# Side-chain changes in a minibinder against a Maridesulfovibrio substrate-binding domain-containing protein

Target sequence (possibly one domain of the protein): MTLKVKVYAAGSLRKVLPVLFEQAGIEAEIEFGPSGVLKDRIAGGESVDLFFSANKMHGSSLAASGLSSEPIAFAHNELCLFGRSDVIGNRNPLQVMLDEQVRLGTSTPIDDPGGDYAFMAFDKAEMLQSGATAALKNKALPLVGGKNSKIRDGSNSPVHVLFEKSLVDVFLGYKTTAQAVKSGIDGIEIVELSAKMQVQAEYTVVVIRESAQGALALDLLGSEESRNLLVSEGFSN

Starting minibinder, 82 residues: SEEEEALAAILAELLEDPDDEEVAERKIELFKENDGDLNVLFQFFYRQYVKFKELGYTDYADKVDIFLQAIIDEMADEDDDQ

This is the structural model for those sequences.
Amino acid sequence: MTLKVKVYAAGSLRKVLPVLFEQAGIEAEIEFGPSGVLKDRIAGGESVDLFFSANKMHGSSLAASGLSSEPIAFAHNELCLFGRSDVIGNRNPLQVMLDEQVRLGTSTPIDDPGGDYAFMAFDKAEMLQSGATAALKNKALPLVGGKNSKIRDGSNSPVHVLFEKSLVDVFLGYKTTAQAVKSGIDGIEIVELSAKMQVQAEYTVVVIRESAQGALALDLLGSEESRNLLVSEGFSN
Amino acid sequence: SEEEEALAAILAELLEDPDDEEVAERKIELFKENDGDLNVLFQFFYRQYVKFKELGYTDYADKVDIFLQAIIDEMADEDDDQ
């Protein structure tokens, strides 16, 4: 009999989720990756106790197929632009992203909700400047988060590698990712998106396989202590 | 444009060729030798990848995805030469 909760989780939860389980006194074996990739592996027959996704759609898809419980929302994240401070300067984020001299990274749409959210922000950019959606979608470099992506750092997010190897100048992604990259790489600046471009990412959990420890973990996600930890790491309600 | 025609030609060859890393690397090298921008190459093939995925052309999408990874590897290797 195993005592560990087996977990697949969105990569953006890499810092916070182990701490949540540790605070709860629950031993967990967590594999992180793009939520869409992990969803497909579960749909293909892989078994875990809990699946933490960066969107509602992946859990809803598994539930509709009879493979999981209905998704339960537990946290939200927001986007920001972050990257080389000498590239960002004092310009607003849309101006930076539209600059043809600026290499703009994102995660990979479809496989990784972070990529989907970035491209949704590109859709919203049209309200600020005509033609922005097409320009941004055509120039973006979705270099991480794809199912066949080889960019990984075992201790950090794949986005760390993009800046370490100078593959991008700026990245449109989660505020939680931006803070982690800034803490580990000198010369990173974080810029808030205009409210009109902002996208709120909804994080959900589903039960794939029932277990006593998994049920306890779900109950504890609703606790004040868990919410305080999520907020301290940059997530919101 | 001439770059768009070159990119389309590379795509056509890629879809006919076997999945071979050396063949992919040579296509990338030839593109660079003709003053091609690797970011532009990646952007073009990424759009094709999305298109094939949406159409359900899984075999084509997989071929393009392998090529995309080869482009990323070349981007990363250029920085290591400094």

The site combined a hydrophobic stretch of target loop, Leu141, Pro142 and Leu143, with polar neighbours such as Lys139, Lys147, Asn148 and Lys165. The binder faced it with helices 3 and 4 and its acidic tail. All structures and binding changes here were computed, and none was confirmed by measurement.

## Step 1: p.Glu21Lys and p.Gln43Ser

Binder Glu21, in helix 2, had no stable contact. Gln43, in helix 3, hydrogen-bonded to the target's Lys139 backbone and lay against Lys139 and Leu141. The pair was predicted to reduce affinity, and no reliable complex emerged. Serine may have been too short for that hydrogen bond, though the charge reversal could also have mattered.

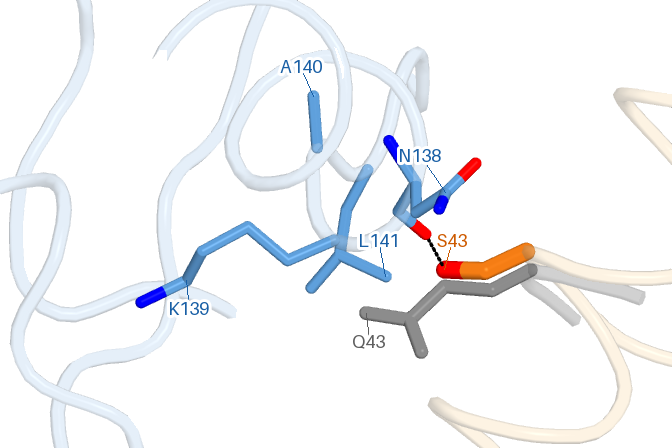
p.Gln43Ser beside target Lys139 and Leu141, with the old side chain gray, the new one orange and target residues blue. Each close-up shows one of several predicted models, with close polar atoms joined by dashes; the description keeps to bonds found in a majority of the models.

## Step 2: p.Gln69Leu and p.Asp79Asn

Binder Gln69, in helix 4, rested on target Asn148, and Asp79, in the tail, on Lys165. Weaker binding than the starting design was expected, with the binder's placement uncertain. Losing a polar group beside an asparagine, or a negative charge beside a lysine, could explain it.

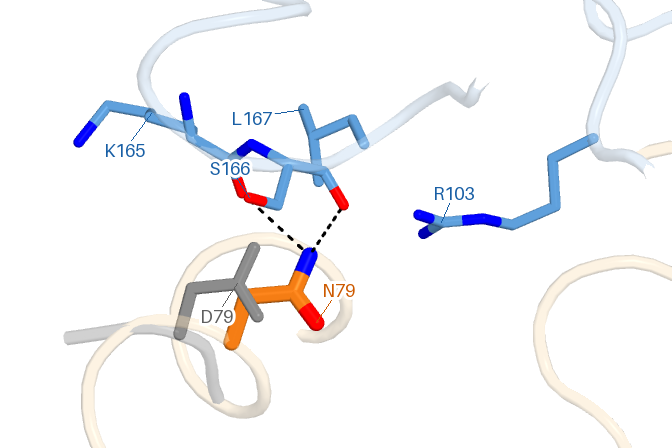
p.Asp79Asn near target Arg103, Lys165 and Leu167.

## Step 3: p.Phe42Leu and p.Asp79Glu

Binder Phe42, in helix 3, covered target Leu141, Pro142 and Leu143, while Asp79 touched Lys165. This sequence bound more loosely in the prediction and found no convincing position. Glutamate kept the charge, so the smaller leucine was the likelier cause, although it was never tested alone.

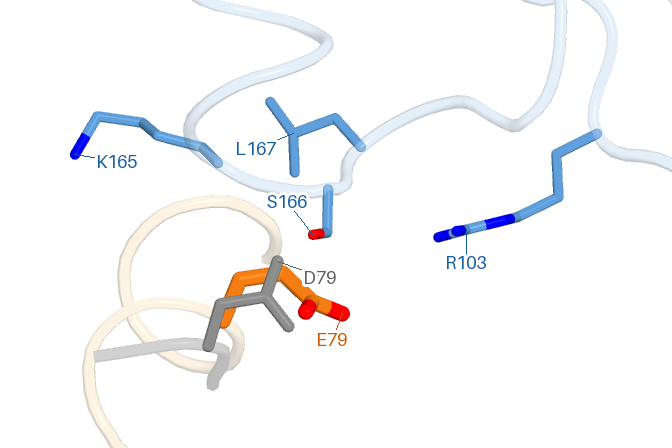
p.Asp79Glu near target Arg103, Lys165 and Leu167.

## Step 4: p.Phe42Tyr and p.Tyr49Leu

Binder Phe42 sat on the hydrophobic stretch, and Tyr49, further along helix 3, only grazed target Asp111 and Lys147. The computed effect was affinity-reducing, without a dependable binding geometry. Tyrosine's hydroxyl may have suited the nonpolar patch poorly, but the leucine could have contributed.

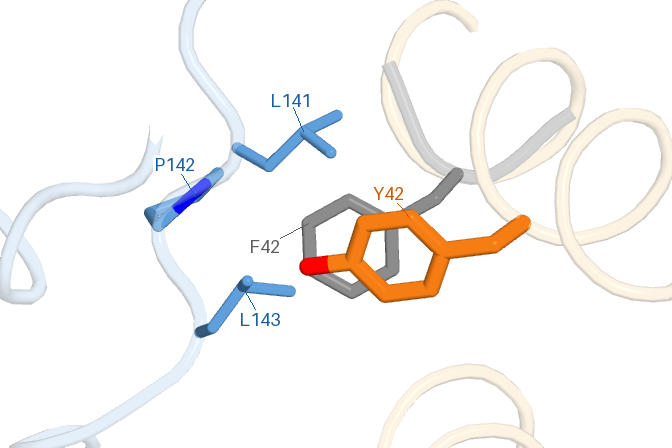
p.Phe42Tyr beside target Leu141, Pro142 and Leu143.

## Step 5: p.Phe42Tyr and p.Tyr49Phe

The same binder positions changed, one on the hydrophobic stretch and one skimming target Asp111 and Lys147, this time keeping a ring at 49. Binding was predicted to weaken, and the arrangement was again unresolved. Suspicion fell on the shared Tyr42, although both variants also lost Tyr49's hydroxyl.

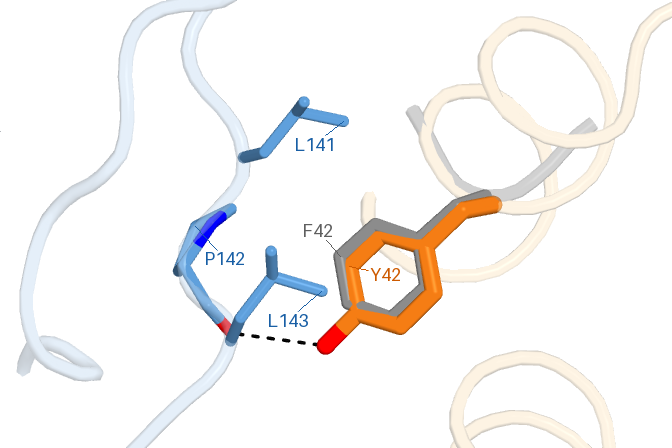
p.Phe42Tyr with target Leu141, Pro142 and Leu143.

## Step 6: p.Glu21Asp and p.Ile72Ser

Binder Glu21 had no regular partner, while Ile72, in helix 4, leaned on target Leu143 and Ile151. The modelled complex was about as tight as before.

Asp21 made no lasting contact, and Ser72 only brushed those two residues. Binder Ala76 left Lys165, but Tyr46 reached Pro109, Met75 reached Leu143, and Gln69 hydrogen-bonded to the Ser149 backbone. These gains may have offset the losses. The starting sequence remained the best design so far.

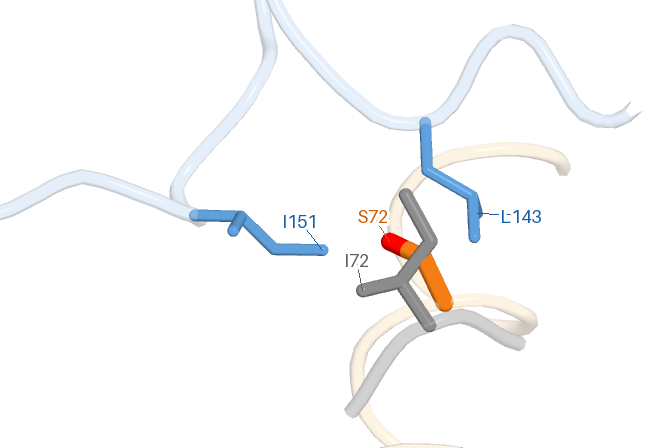
p.Ile72Ser beside target Leu143 and Ile151.

## Step 7: p.Lys53His and p.Ile66Leu

Binder Lys53, in helix 3, sat near the like charge of target Lys147. Ile66, in helix 4, had no persistent contact. The pair was predicted to enhance affinity and was carried forward.

His53 settled against target Ile110, while Leu66 just skimmed Asn148. A mostly neutral ring plausibly relieved repulsion and added packing, though the two changes were not separated.

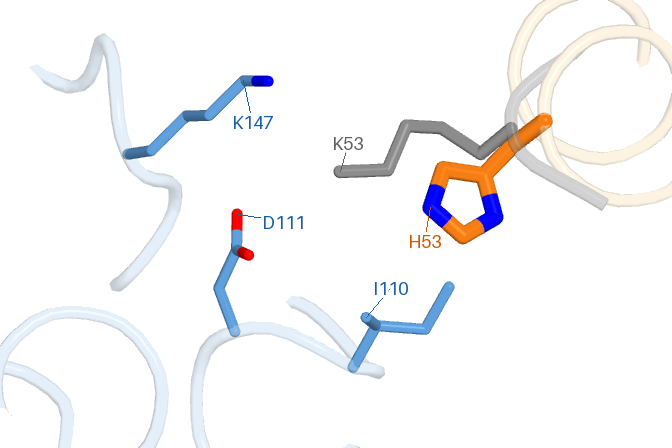
p.Lys53His among target Ile110, Asp111 and Lys147.

## Step 8: p.Tyr49Arg

In the best design so far, binder Tyr49 held no steady contact. The variant was expected to bind much more strongly, and it was kept.

Arg49 formed a salt bridge with target Asp111 and a hydrogen bond to the Pro109 backbone, and binder Tyr46 gained packing on Pro109. Arginine's long reach and multiple hydrogen-bond donors apparently suited this loop. That seemed to outweigh losing binder Asp65's hydrogen bond to Asn148 and Gln69's packing on Ser149 and Lys150.

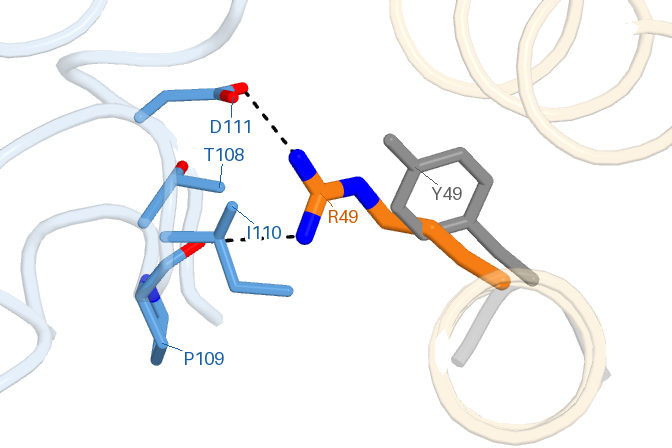
p.Tyr49Arg beside target Pro109, Ile110 and Asp111.

## Step 9: p.Arg47Glu and p.Ile72Tyr

Binder Arg47, in helix 3, lightly touched target Asn138, and Ile72 rested on Leu143. The sequence was modelled as binding more loosely, so it was dropped.

The binder sat differently. Glu47 had no stable partner, while Tyr72 hydrogen-bonded to the target's Pro158 backbone and met Pro158, Val161, Leu162 and Leu167. Since serine had been tolerated at 72, the ring's bulk may have forced the shift, though the charge reversal was another candidate.

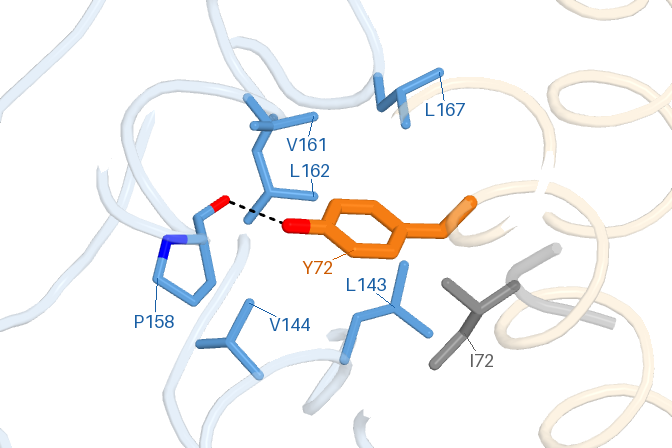
p.Ile72Tyr among target Leu143, Pro158, Val161, Leu162 and Leu167.

## Step 10: p.Asn39Trp

Binder Asn39, in helix 3, lay against target Leu141. The change was computed to reduce affinity and was not retained.

Trp39 touched target Arg103, Leu141 and Leu167 and hydrogen-bonded to the Leu167 backbone. Binder Gln69 also gained a hydrogen bond to the Lys150 backbone. These added contacts did not explain the result.

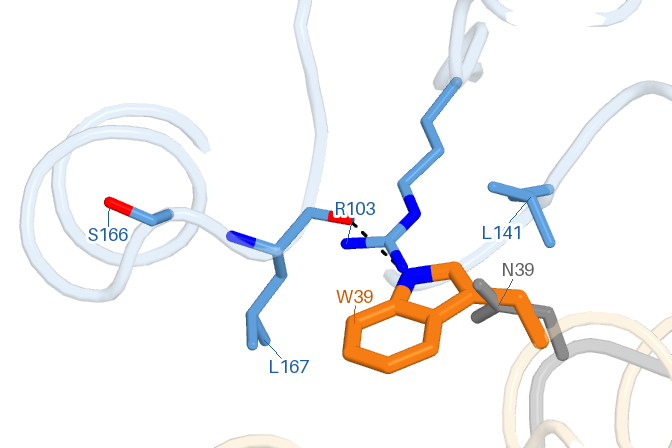
p.Asn39Trp near target Arg103, Leu141 and Leu167.

## Step 11: p.Arg49Lys and p.Ala76Lys

Binder Arg49 engaged target Asp111 and the Pro109 backbone, and Ala76, in helix 4, touched Lys165. Far weaker binding was expected than for the best design so far, and the binder could not be placed reliably. Lys49 kept the charge but perhaps could not serve both partners, while Lys76 may have been repelled by Lys165.

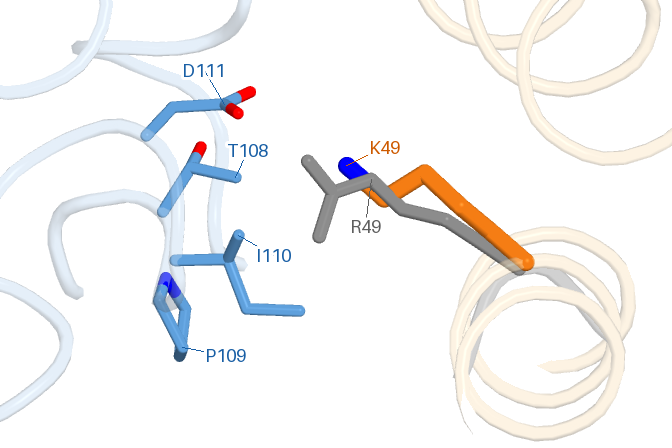
p.Arg49Lys overlaid on the earlier design's pose, with target Pro109 and Asp111.

## Step 12: p.Met75Tyr

Binder Met75, in helix 4, lay on target Leu167. The variant bound less tightly in the prediction and was set aside.

Tyr75 contacted target Val161, Lys165 and Leu167, but with the binder repositioned. A rigid ring may have fitted the original arrangement less easily than flexible methionine.

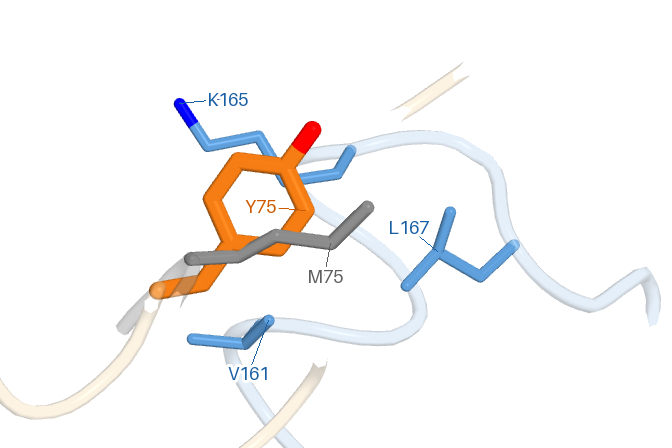
p.Met75Tyr near target Val161, Lys165 and Leu167, with the old binder overlaid on the variant's pose.

## Step 13: p.Tyr46Arg and p.Ala76Pro

Binder Tyr46, in helix 3, nestled against target Pro109, Phe119 and Pro142, and Ala76 met Lys165. The predicted effect was strongly affinity-reducing, with no trustworthy complex. Arginine put a charge into a nonpolar patch, and proline could have distorted helix 4. Either might have been enough.

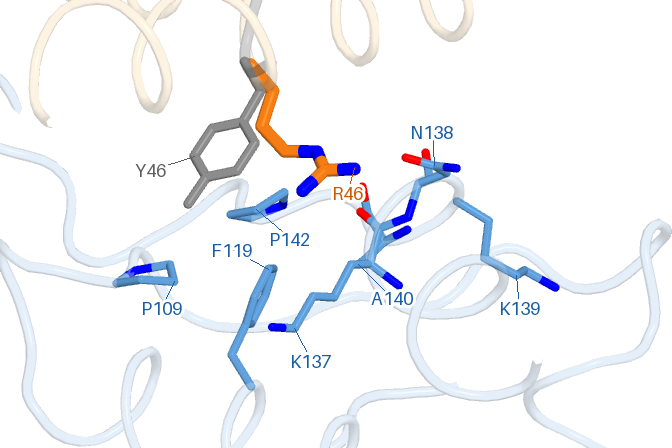
p.Tyr46Arg overlaid on the earlier design's pose, with target Pro109, Phe119 and Pro142.

## Step 14: p.Leu14Ile and p.Ala76Tyr

Binder Leu14, in helix 1, had no consistent target contact, and Ala76 touched only Lys165. Stronger binding was expected, and this became the best design so far.

Ile14 also lacked a partner, but Tyr76 spread across target Arg152, Val161, Leu162, Lys165 and Leu167. Binder Asp73 gained a salt bridge with Arg152. The ring probably filled space that alanine left open, although its contribution was not isolated.

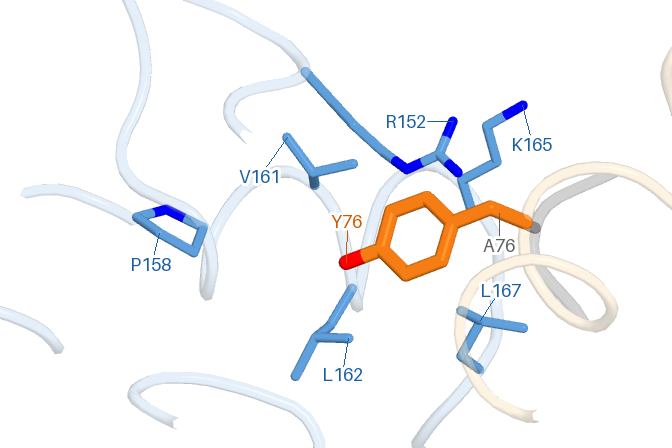
p.Ala76Tyr among target Arg152, Val161, Leu162, Lys165 and Leu167.

## Step 15: p.Asp62Trp

Binder Asp62, in helix 4, formed a salt bridge with target Lys147. Modelled binding was much looser, and the docking position became uncertain. Tryptophan removed the charge pair and added considerable bulk, both plausible causes.

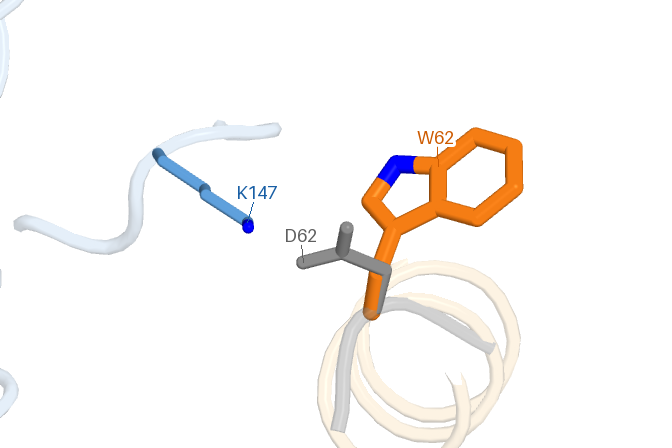
p.Asp62Trp overlaid on the earlier design's pose, beside target Lys147.

## Step 16: p.Asp73Ser

Binder Asp73, in helix 4, lay against target Lys150 and formed salt bridges with it and Arg152. The change was predicted to reduce affinity sharply and was discarded.

Ser73 still touched Lys150, but both salt bridges were gone and the binder had moved. The carboxylate had probably helped hold helix 4 in place.

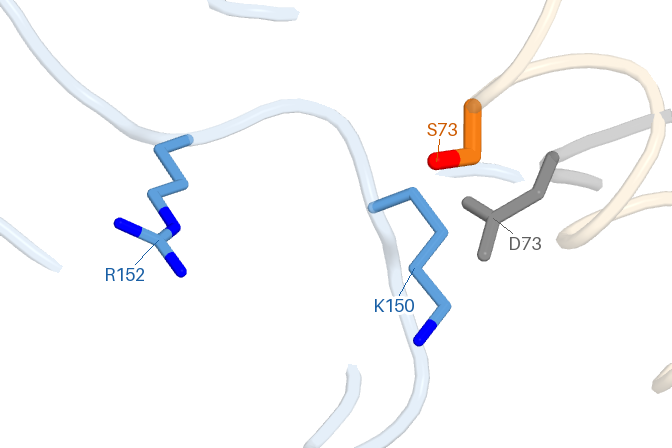
p.Asp73Ser beside target Lys150 and Arg152.

## The resulting design

The best design overall came from step 14 and carried p.Leu14Ile, p.Tyr49Arg, p.Lys53His, p.Ile66Leu and p.Ala76Tyr. It was predicted to bind far better than the start, with a confidently modelled interface.

Final sequence: SEEEEALAAILAEILEDPDDEEVAERKIELFKENDGDLNVLFQFFYRQRVKFHELGYTDYADKVDLFLQAIIDEMYDEDDDQ

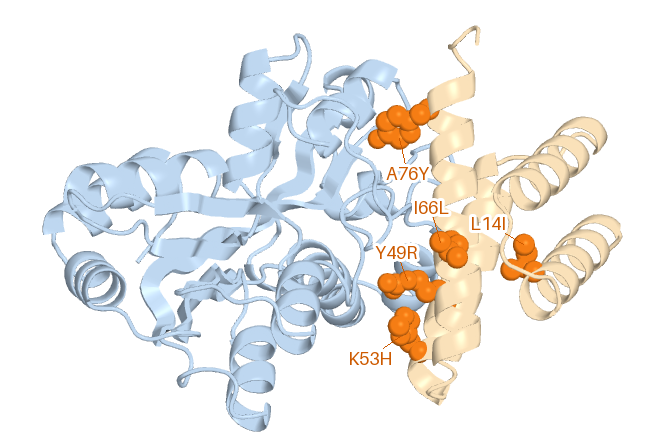
The final complex, with the target pale blue, the binder pale orange and side chains that differ from the start as orange spheres.

## What this target wants from a binder

The predictions favored an aromatic centre: binder Phe42 on target Leu141 to Leu143, and Tyr46 on Pro109, Phe119 and Pro142. They also favored a tyrosine at binder position 76, against Val161, Leu162 and Leu167, with Met75 alongside.

Around that centre, they favored complementary charges. The clearest gain was binder Arg49, reaching target Asp111 and the Pro109 backbone. Binder Asp62 and Asp73 appeared important for pairing with Lys147 and with Lys150 and Arg152, respectively. In the final model, binder Asp65, Glu21 and Asp80 added salt bridges to Lys147, Lys150 and Lys165. Gln43's backbone hydrogen bond and His53's packing on target Ile110 also looked worth keeping.

The predictions disfavored removing the acids at binder positions 62 and 73, and placing large rings at 39 or 75. Paired changes suggested, less firmly, avoiding a ring at 72, lysine at 49, 53 or 76, proline at 76, and replacements for Phe42 or Tyr46. Extra contacts alone did not ensure better predicted binding, particularly when the binder shifted as it made them.